Scientist: This site asks a binder to cover exposed hydrophobic side chains on beta strands while accommodating the lysines, arginines and aspartates around them. The target is a Lipocln_cytosolic_FA-bd_dom domain-containing protein from Onchocercidae, and the binder is a 122-residue nanobody.

The target sequence is: MKFLNAVIMLTCLAYEQVCGNVANVEAKLGQTVQLKFDKFIRNIDIELKYPENGTVYQKTIIKDGKITKYGVERFGKRIIYADGNLIIRDVKENDATSYIYKLGHYSQKIRLIILS

The starting nanobody is: EVQLVESGGRLVRTGGSLRLSCAASGRTFSDYSMGWFRQAPGKEREVVAAIFSGFDFTWHADFVKGRFTISRDNAKNTVYLQMNSLKPEDTAVYYCAASTQGWTPKDVWDYWGQGTQVTVSS

Backbone model:
Amino acid sequence: MKFLNAVIMLTCLAYEQVCGNVANVEAKLGQTVQLKFDKFIRNIDIELKYPENGTVYQKTIIKDGKITKYGVERFGKRIIYADGNLIIRDVKENDATSYIYKLGHYSQKIRLIILS
Amino acid sequence: EVQLVESGGRLVRTGGSLRLSCAASGRTFSDYSMGWFRQAPGKEREVVAAIFSGFDFTWHADFVKGRFTISRDNAKNTVYLQMNSLKPEDTAVYYCAASTQGWTPKDVWDYWGQGTQVTVSS
């Protein structure tokens, strides 16, 4: 195993499911999708990009177990959160991004992928 | 624009069962998320269970999981709380609540019933 494979295994060991603790969830437009976080997760950010340069930033959509003002503005009535379950109905293209939470010192992700 | 009336609260023995009903008046019942809350004397009101409009998902607080079940009947404009294995600490006034916004069980709820007393004796 070359050093490249070892580095890939350290950062992307569970590449299919949890490379750096990234999980992939697939959905089609208009479907209802459930993103399962650990039950005790109370804060969730969504990953966004600036259109002018593609720089990635985050905004909080769930804080202390409650939807934020930004979460309401972005998702309206299409979202609920309870017991670590983020449920999105009527999935839209702009929902296809990463949903970020912290577990200990590390950021973790669930990536929502829209199937065409 | 919805009115909520709870019923079914009474005195029951420890280990007993009780079903609460909440009748909603209004033509848009299915648009509301519905919740059950309780408030014991000297304590803050707490959410017990919720059922969210437009989702096939019910939520129950940990202190009632396995014992209480929320359900709704849209044809009868009614939400239910089935309470089993009742304990003295379940003694409280139980309130039905409704919201058109309903993102989490702990969010603001817009409409409230007047409450029904449940007393669990040892």
């Amino acid at each position: 195993m070359k050093f490249l494979n070892a580095v890939i295994m350290l950062t992307c060991l569970a590449y299919e499911q949890v490379c750096g603790n990234v999980a992939n969830v697939e959905a089609k437009l208009g479907q209802t999708v459930q993103l399962k976080f650990d039950k005790f997760i109370r804060n969730i950010d969504i990953e966004l990009k600036y259109p002018e340069n593609g720089t990635v930033y985050q905004k909080t959509i769930i804080k202390d177990g409650k939807i934020t003002k930004y979460g309401v503005e972005r998702f309206g009535k299409r979202i609920i959160y309870a017991d670590g379950n983020l449920i999105i109905r009527d999935v839209k293209e702009n929902d296809a991004t990463s949903y970020i939470y912290k577990l200990g010192h590390y950021s973790q992700k669930i990536r929502l992928i829209i199937l065409s | 624009e919805v009115q909520l009336v709870e019923s079914g609260g009474r005195l029951v023995r420890t280990g007993g069962s009780l079903r609460l009903s909440c009748a909603a008046s209004g033509r848009t019942f299915s648009d509301y998320s519905m919740g059950w809350f309780r408030q014991a004397p000297g304590k803050e009101r707490e959410v017990v269970a919720a059922i969210f409009s437009g989702f096939d998902f019910t939520w129950h607080a940990d202190f009632v999981k396995g014992r209480f079940t929320i359900s709704r009947d849209n044809a009868k404009n009614t939400v239910y709380l089935q309470m089993n294995s009742l304990k003295p600490e379940d003694t409280a006034v139980y309130y039905c609540a409704a919201s058109t916004q309903g993102w989490t069980p702990k969010d603001v709820w817009d409409y409230w019933g007047q409450g029904t007393q449940v007393t669990v004796s040892s």

How do they meet?

Colleague: Structures and outcomes alike come from computation, not experiment. Numbering runs sequentially along each chain, with no antibody scheme. In the binder's CDR2 loop, F52, F55 and F57 surround target I80, while W59 hydrogen-bonds to target D83. In CDR3, W103 and T104 meet the region around target K66, I67 and Y81. Binder framework residues D62 and K65 form salt bridges with target K39 and D83, respectively.

Scientist: Which way does binding move with S33N and T104I?

Colleague: Predicted binding deteriorates sharply. Binder S33, in CDR1, has no steady contact, while T104 rests against target K66 and Y81. Isoleucine replaces its hydroxyl with hydrocarbon, but the variant cannot be placed reliably, so its contacts are unknown.

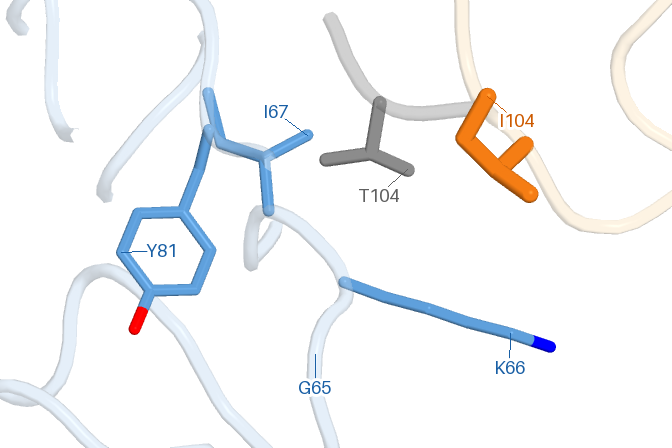
T104I overlaid on the earlier pose near target G65, K66, I67 and Y81, with the old side chain gray, the new one orange and target residues blue. Here and below, any dashes link polar atoms that lie close in one sampled model; a bond that most other predictions lack is treated as absent in the text.

Scientist: Could F57L with D107Y give a tighter hold?

Colleague: No, a much looser one is predicted, with no dependable pose. Binder F57 covers target I80, A82 and I87, whereas D107 in CDR3 only grazes target K66 and I67. Either losing the first ring or adding the second could be responsible.

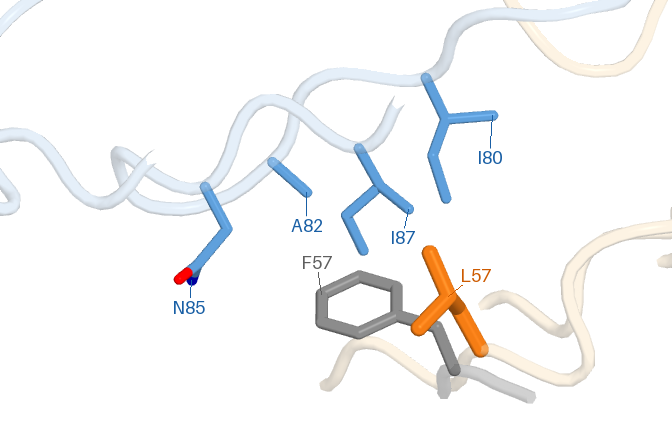
F57L overlaid on the earlier pose, beside target I80, A82, N85 and I87.

Scientist: Do F52N and T100P compromise recognition?

Colleague: Yes, predicted recognition suffers badly, and no clear arrangement emerges. Asparagine puts a polar amide where binder F52 meets target I80. Binder T100 hardly reaches target K77, though proline could distort CDR3.

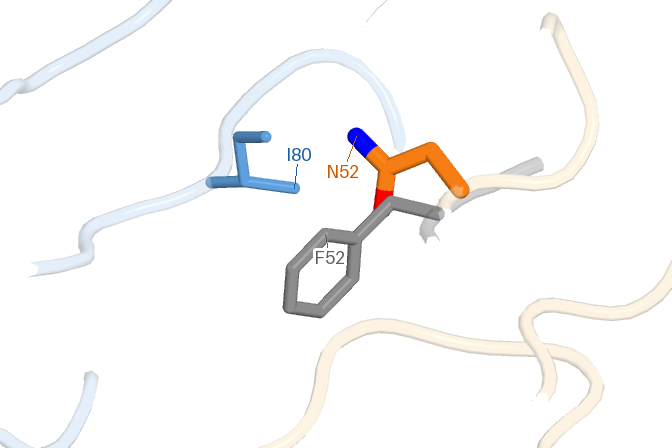
F52N overlaid on the earlier pose, beside target I80.

Scientist: What direction does binding take with F55I and F57Y?

Colleague: Steeply downward in the prediction, leaving the placement uncertain. Binder F55 spans target R78, I79, I80, I87 and R89, a surface that branched isoleucine may cover poorly. The hydroxyl added to binder F57 cannot be judged separately here.

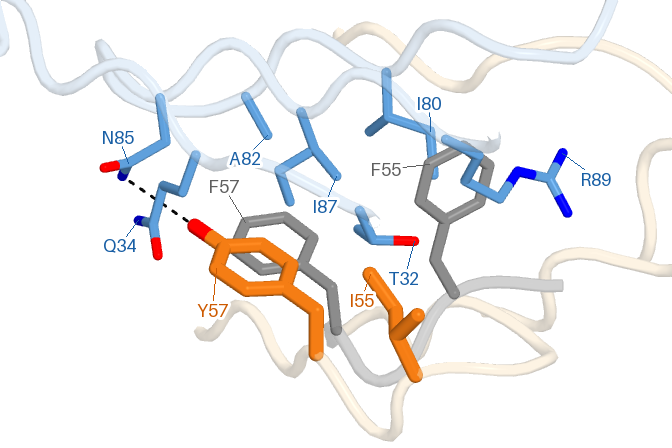
F55I and F57Y near target I80, A82, I87 and R89.

Scientist: Might F52T with D107L tighten the grip?

Colleague: No, the expected grip is far looser, without a trustworthy pose. Threonine may be too short to replace binder F52 against target I80, and leucine removes a negative charge near target K66.

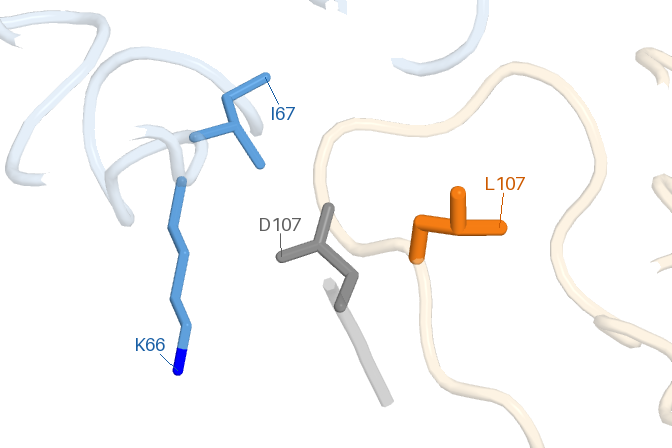
D107L overlaid on the earlier pose, beside target K66 and I67.

Scientist: Is recognition harmed by T100D and W103G?

Colleague: Yes, severely, as modelled. Binder W103 lies against target I67, V72 and I79 and hydrogen-bonds to the backbone of target G76 and Y81. Glycine removes the ring and may loosen the loop, while aspartate adds charge near target K77. The resulting geometry is unresolved, and the start remains the running best.

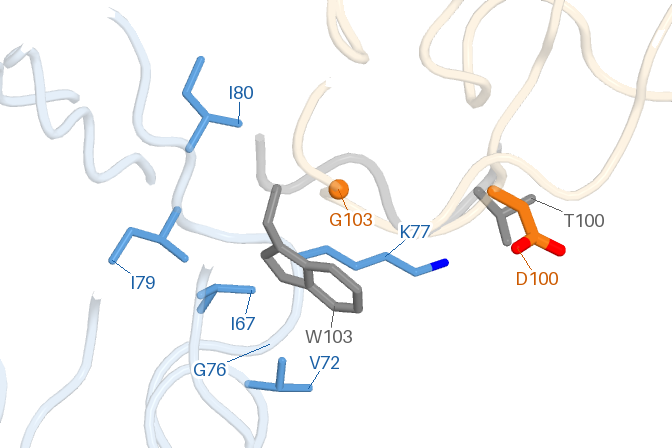
W103G and T100D overlaid on the earlier pose, near target I67, V72, G76, K77 and I79.

Scientist: How does binding respond to W103T with T104I?

Colleague: Predicted binding improves greatly, making this the running best. The pose shifts: binder T103 sits against target K66, I67 and Y81, and I104 meets target A82. Binder G102 now makes the backbone hydrogen bond to target Y81, and P105 reaches target G65. Target A82 trades binder F57 for F52. Binder K65 loses its salt bridge but also its repulsive approach to target K39. A smaller residue at 103 may let CDR3 settle differently along the strand, though neither change alone can take the credit.

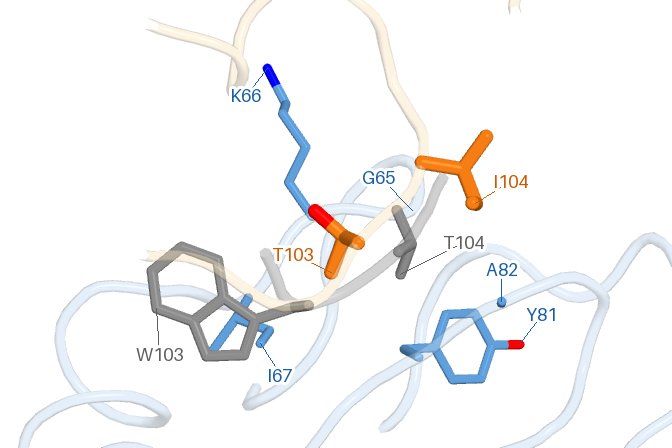
W103T and T104I, with the old binder overlaid on the new pose, near target K66, I67, Y81 and A82.

Scientist: On that background, could F52V and F55L strengthen the hold?

Colleague: No, the computed hold is much weaker, and the binder finds no convincing position. Its F52 had covered target I80 and A82, and its F55 the patch around target I87. Both replacements are hydrophobic, suggesting that ring size or shape matters too.

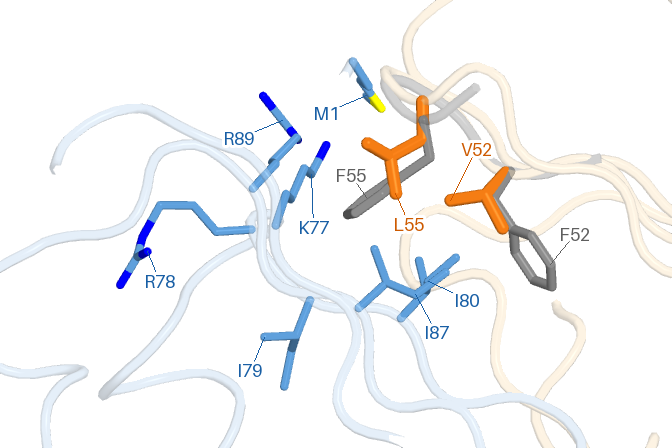
F55L and F52V overlaid on the earlier pose, near target R78, I80, I87 and R89.

Scientist: Do S33N and F57Y impair recognition?

Colleague: No, predicted recognition improves, and both join the running best. Binder N33 still has no steady contact, Y57 keeps the packing against target I80 and I87, and binder F52 loses target A82, so the contacts do not explain the gain. Each change appeared earlier in a losing pair, which suggests that its partners or the pose matter.

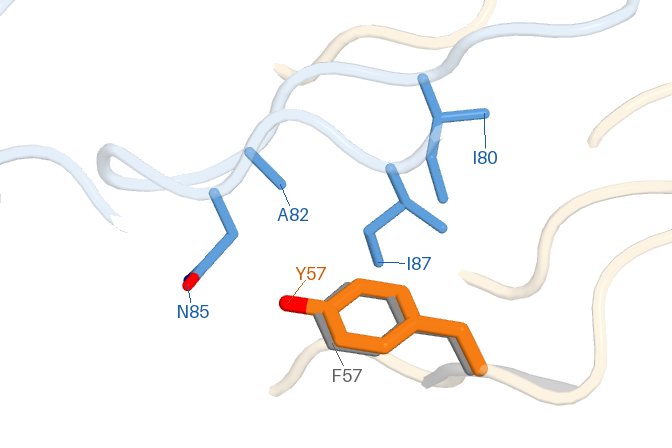
F57Y beside target I80, A82, N85 and I87.

Scientist: Where does binding go with F55Y and D107G?

Colleague: It is predicted to fall steeply, with no reliable pose. In the running best, binder D107 lies against target K66 and forms a salt bridge, which glycine cannot supply. Tyrosine at binder 55 may also push a hydroxyl into hydrophobic packing.

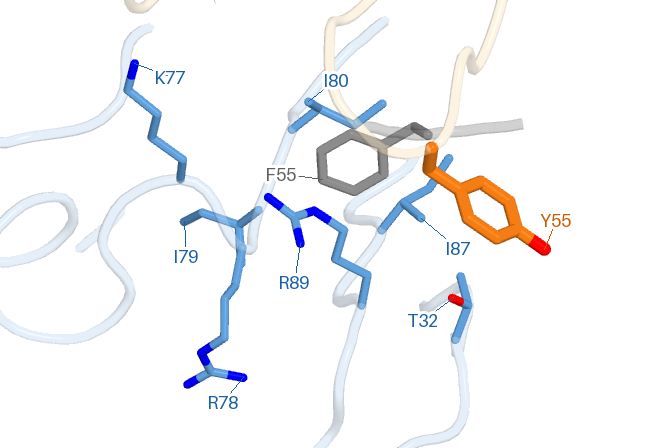
F55Y overlaid on the earlier pose, near target R78, I80, I87 and R89.

Scientist: Could F55L with D107N hold more tightly?

Colleague: No, far more loosely, by prediction. Of the broad patch under binder F55, leucine retains only target R89. Neutral N107 loses the salt bridge and merely brushes target K66, which also loses binder T103. Both the hydrophobic cover and the charge pairing diminish, so either may contribute.

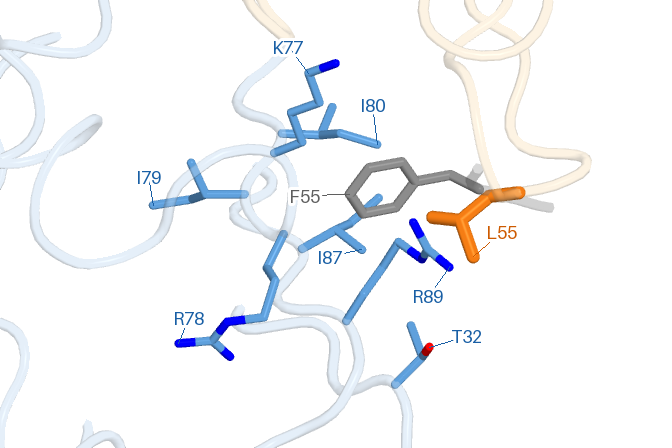
F55L near target R78, I79, I80, I87 and R89.

Scientist: Does recognition suffer with G54E and Y57L?

Colleague: Yes, a large loss is predicted. Binder G54 in CDR2 skims target R89, so glutamate might pair with it, but no credible pose supports that. Replacing glycine may strain the loop, and leucine removes the ring lying on target I80 and I87.

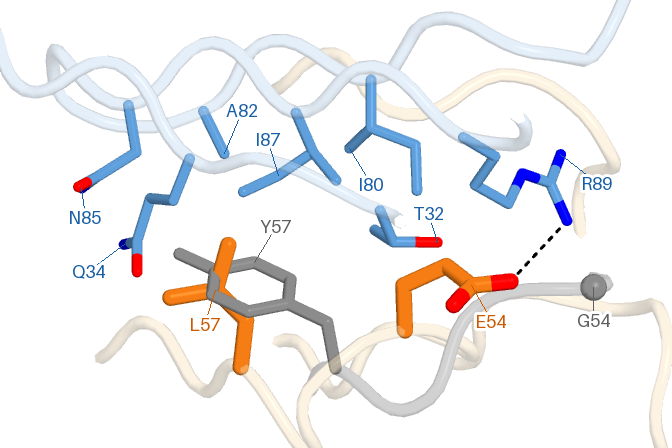
Y57L and G54E near target I80, A82, I87 and R89.

Scientist: Does binding rise or fall with P105E and D107Q?

Colleague: Predicted binding stays about level, so the running best is unchanged. In CDR3, E105 keeps proline's contacts with target G65 and K66 and adds a salt bridge to target R42, while binder I104 gains target D83. Binder Q107 gives up the bridge to target K66 and has no steady contact. One charge pair plausibly offsets the other.

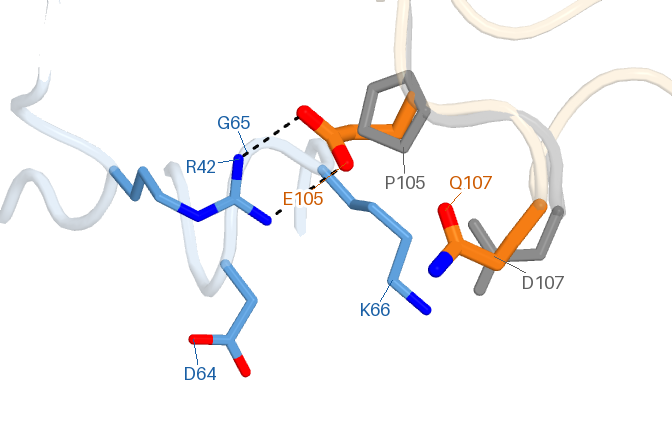
P105E and D107Q beside target R42, D64, G65 and K66.

Scientist: Can F55L and Y57E secure a tighter grip?

Colleague: No, the grip is expected to slacken greatly, and where the binder sits is uncertain. In the running best, binder F55 and Y57 both lie on target I80 and I87. This variant removes both rings and introduces a carboxylate, which would probably be costly to bury against those isoleucines.

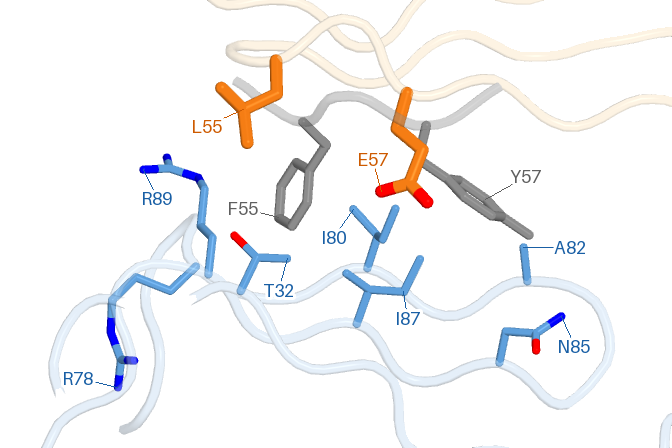
F55L and Y57E overlaid on the earlier pose, near target R78, I80, A82, I87 and R89.

Scientist: Would Y57I with P105Y compromise recognition?

Colleague: Yes, modelled recognition is much poorer. Binder I57 keeps target I87 but loses I80. Binder Y105 retains target G65 and both touches and hydrogen-bonds to target R42, yet neither it nor binder T103 holds on to target K66. Those losses seem to outweigh the new bond.

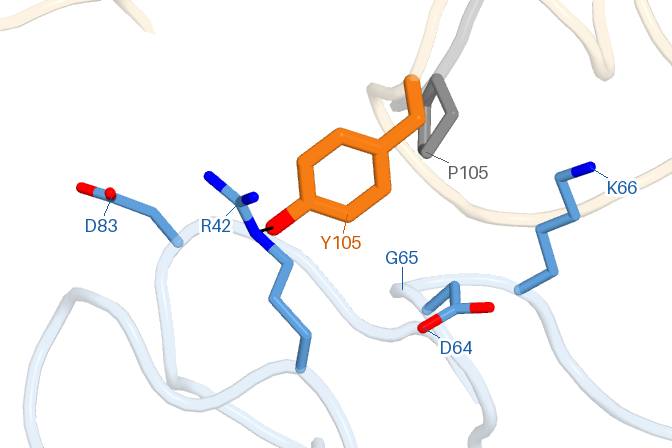
P105Y beside target R42, D64, G65, K66 and D83.

Scientist: Which way do G54F and T103N move binding?

Colleague: Far downward, according to the prediction. Binder F54 leans on target R89, which glycine scarcely reaches. Binder N103 keeps target K66 and I67 and hydrogen-bonds to the backbone of target G65, I67 and Y81, but it gives up threonine's packing against that tyrosine, and binder P105 loses target G65. The new bonds may only repay the cost of stripping water from the amide, or CDR2 may need its glycine; the contacts alone do not account for so large a drop.

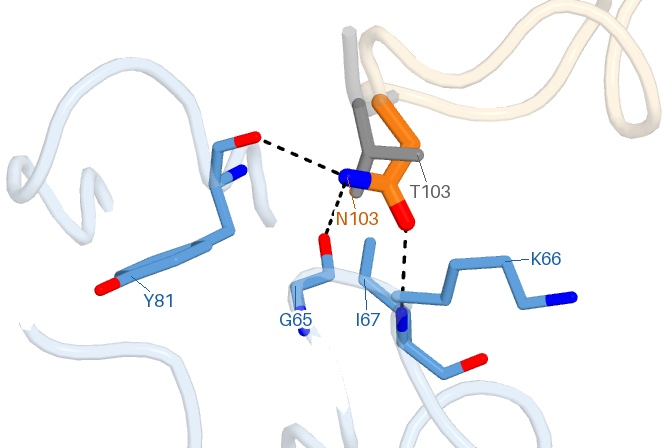
T103N beside target G65, K66, I67 and Y81.

Scientist: Could G54S with F55D firm up the hold?

Colleague: No, the predicted hold is far weaker, and no placement can be trusted. Although target R78 and R89 might attract an aspartate, it is too small and polar to cover target I79, I80 and I87 as binder F55 does. That is a likely cause, though serine also replaces the flexible glycine next door.

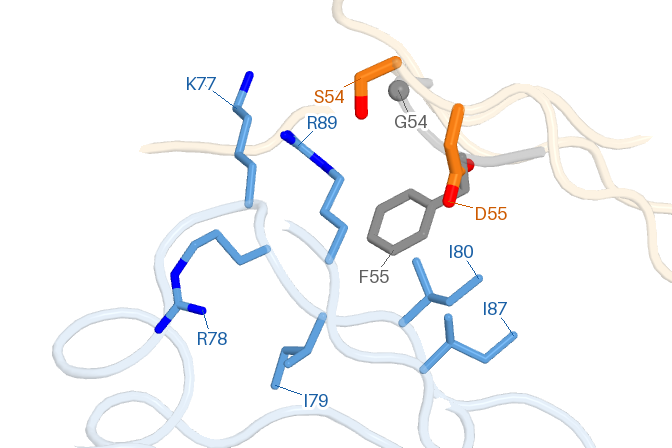
F55D and G54S overlaid on the earlier pose, near target R78, I79, I80, I87 and R89.

Scientist: Do F52W and G54D undermine recognition?

Colleague: Yes, computed recognition declines sharply, although the contacts look favorable and do not explain it. Binder W52 keeps target I80 and adds A82, and binder D54 turns a glancing approach to target R89 into a salt bridge. The larger ring may crowd its neighbors, or the loop may need a backbone shape that glycine adopts most easily, which would fit every replacement at 54.

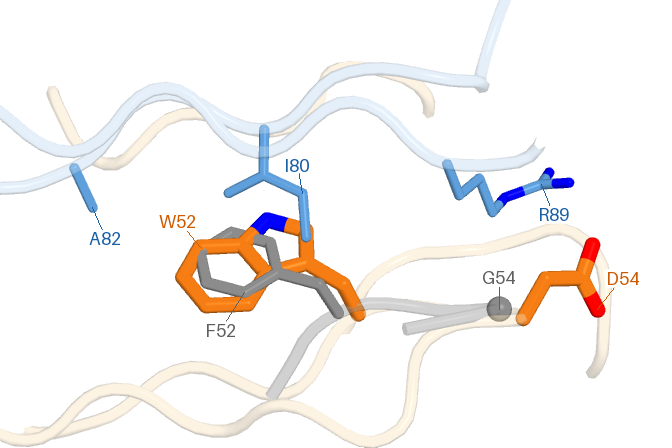
F52W and G54D beside target I80, A82 and R89.

Scientist: Which design is best overall?

Colleague: The one carrying S33N, F57Y, W103T and T104I. It is predicted to bind far better than the start, and its interface is modelled with confidence.

Its sequence is: EVQLVESGGRLVRTGGSLRLSCAASGRTFSDYNMGWFRQAPGKEREVVAAIFSGFDYTWHADFVKGRFTISRDNAKNTVYLQMNSLKPEDTAVYYCAASTQGTIPKDVWDYWGQGTQVTVSS

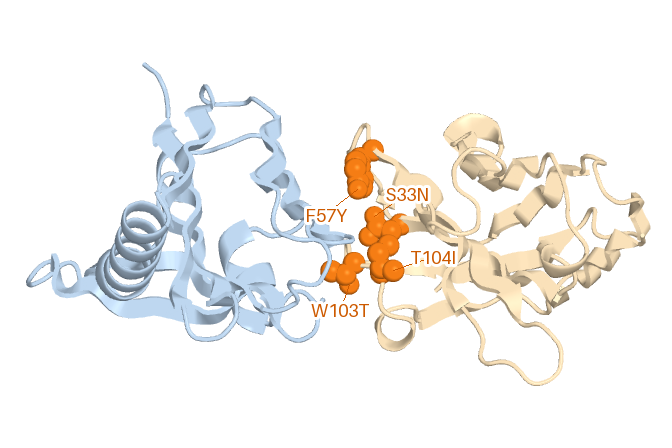
The whole final complex, with the target pale blue, the binder pale orange and the side chains that differ from the start as orange spheres.

Scientist: So what does this target want from a binder?

Colleague: The predictions favor aromatic cover over target I80 and I87, supplied by phenylalanine at binder 52 and 55 and a ring at 57, where tyrosine does well alongside N33. Binder F55 spans the broadest patch, and every variant replacing it does much worse. Beside that patch, binder W59 hydrogen-bonds to target D83 and binder D62 pairs with target K39, though neither is varied.

In CDR3, they favor threonine at 103 together with isoleucine at 104, in a pose where binder G102 bonds to the backbone of target Y81 and binder P105 rests on target G65 and K66. An acidic side chain facing a basic neighbor also seems useful: binder D107 with target K66, or about equally E105 with target R42 when 107 is glutamine.

They disfavor exchanging the CDR2 rings for aliphatic or small polar side chains, replacing binder G54, and giving up packing for extra hydrogen bonds. Because the changes all come in pairs, each preference for a single position remains an inference.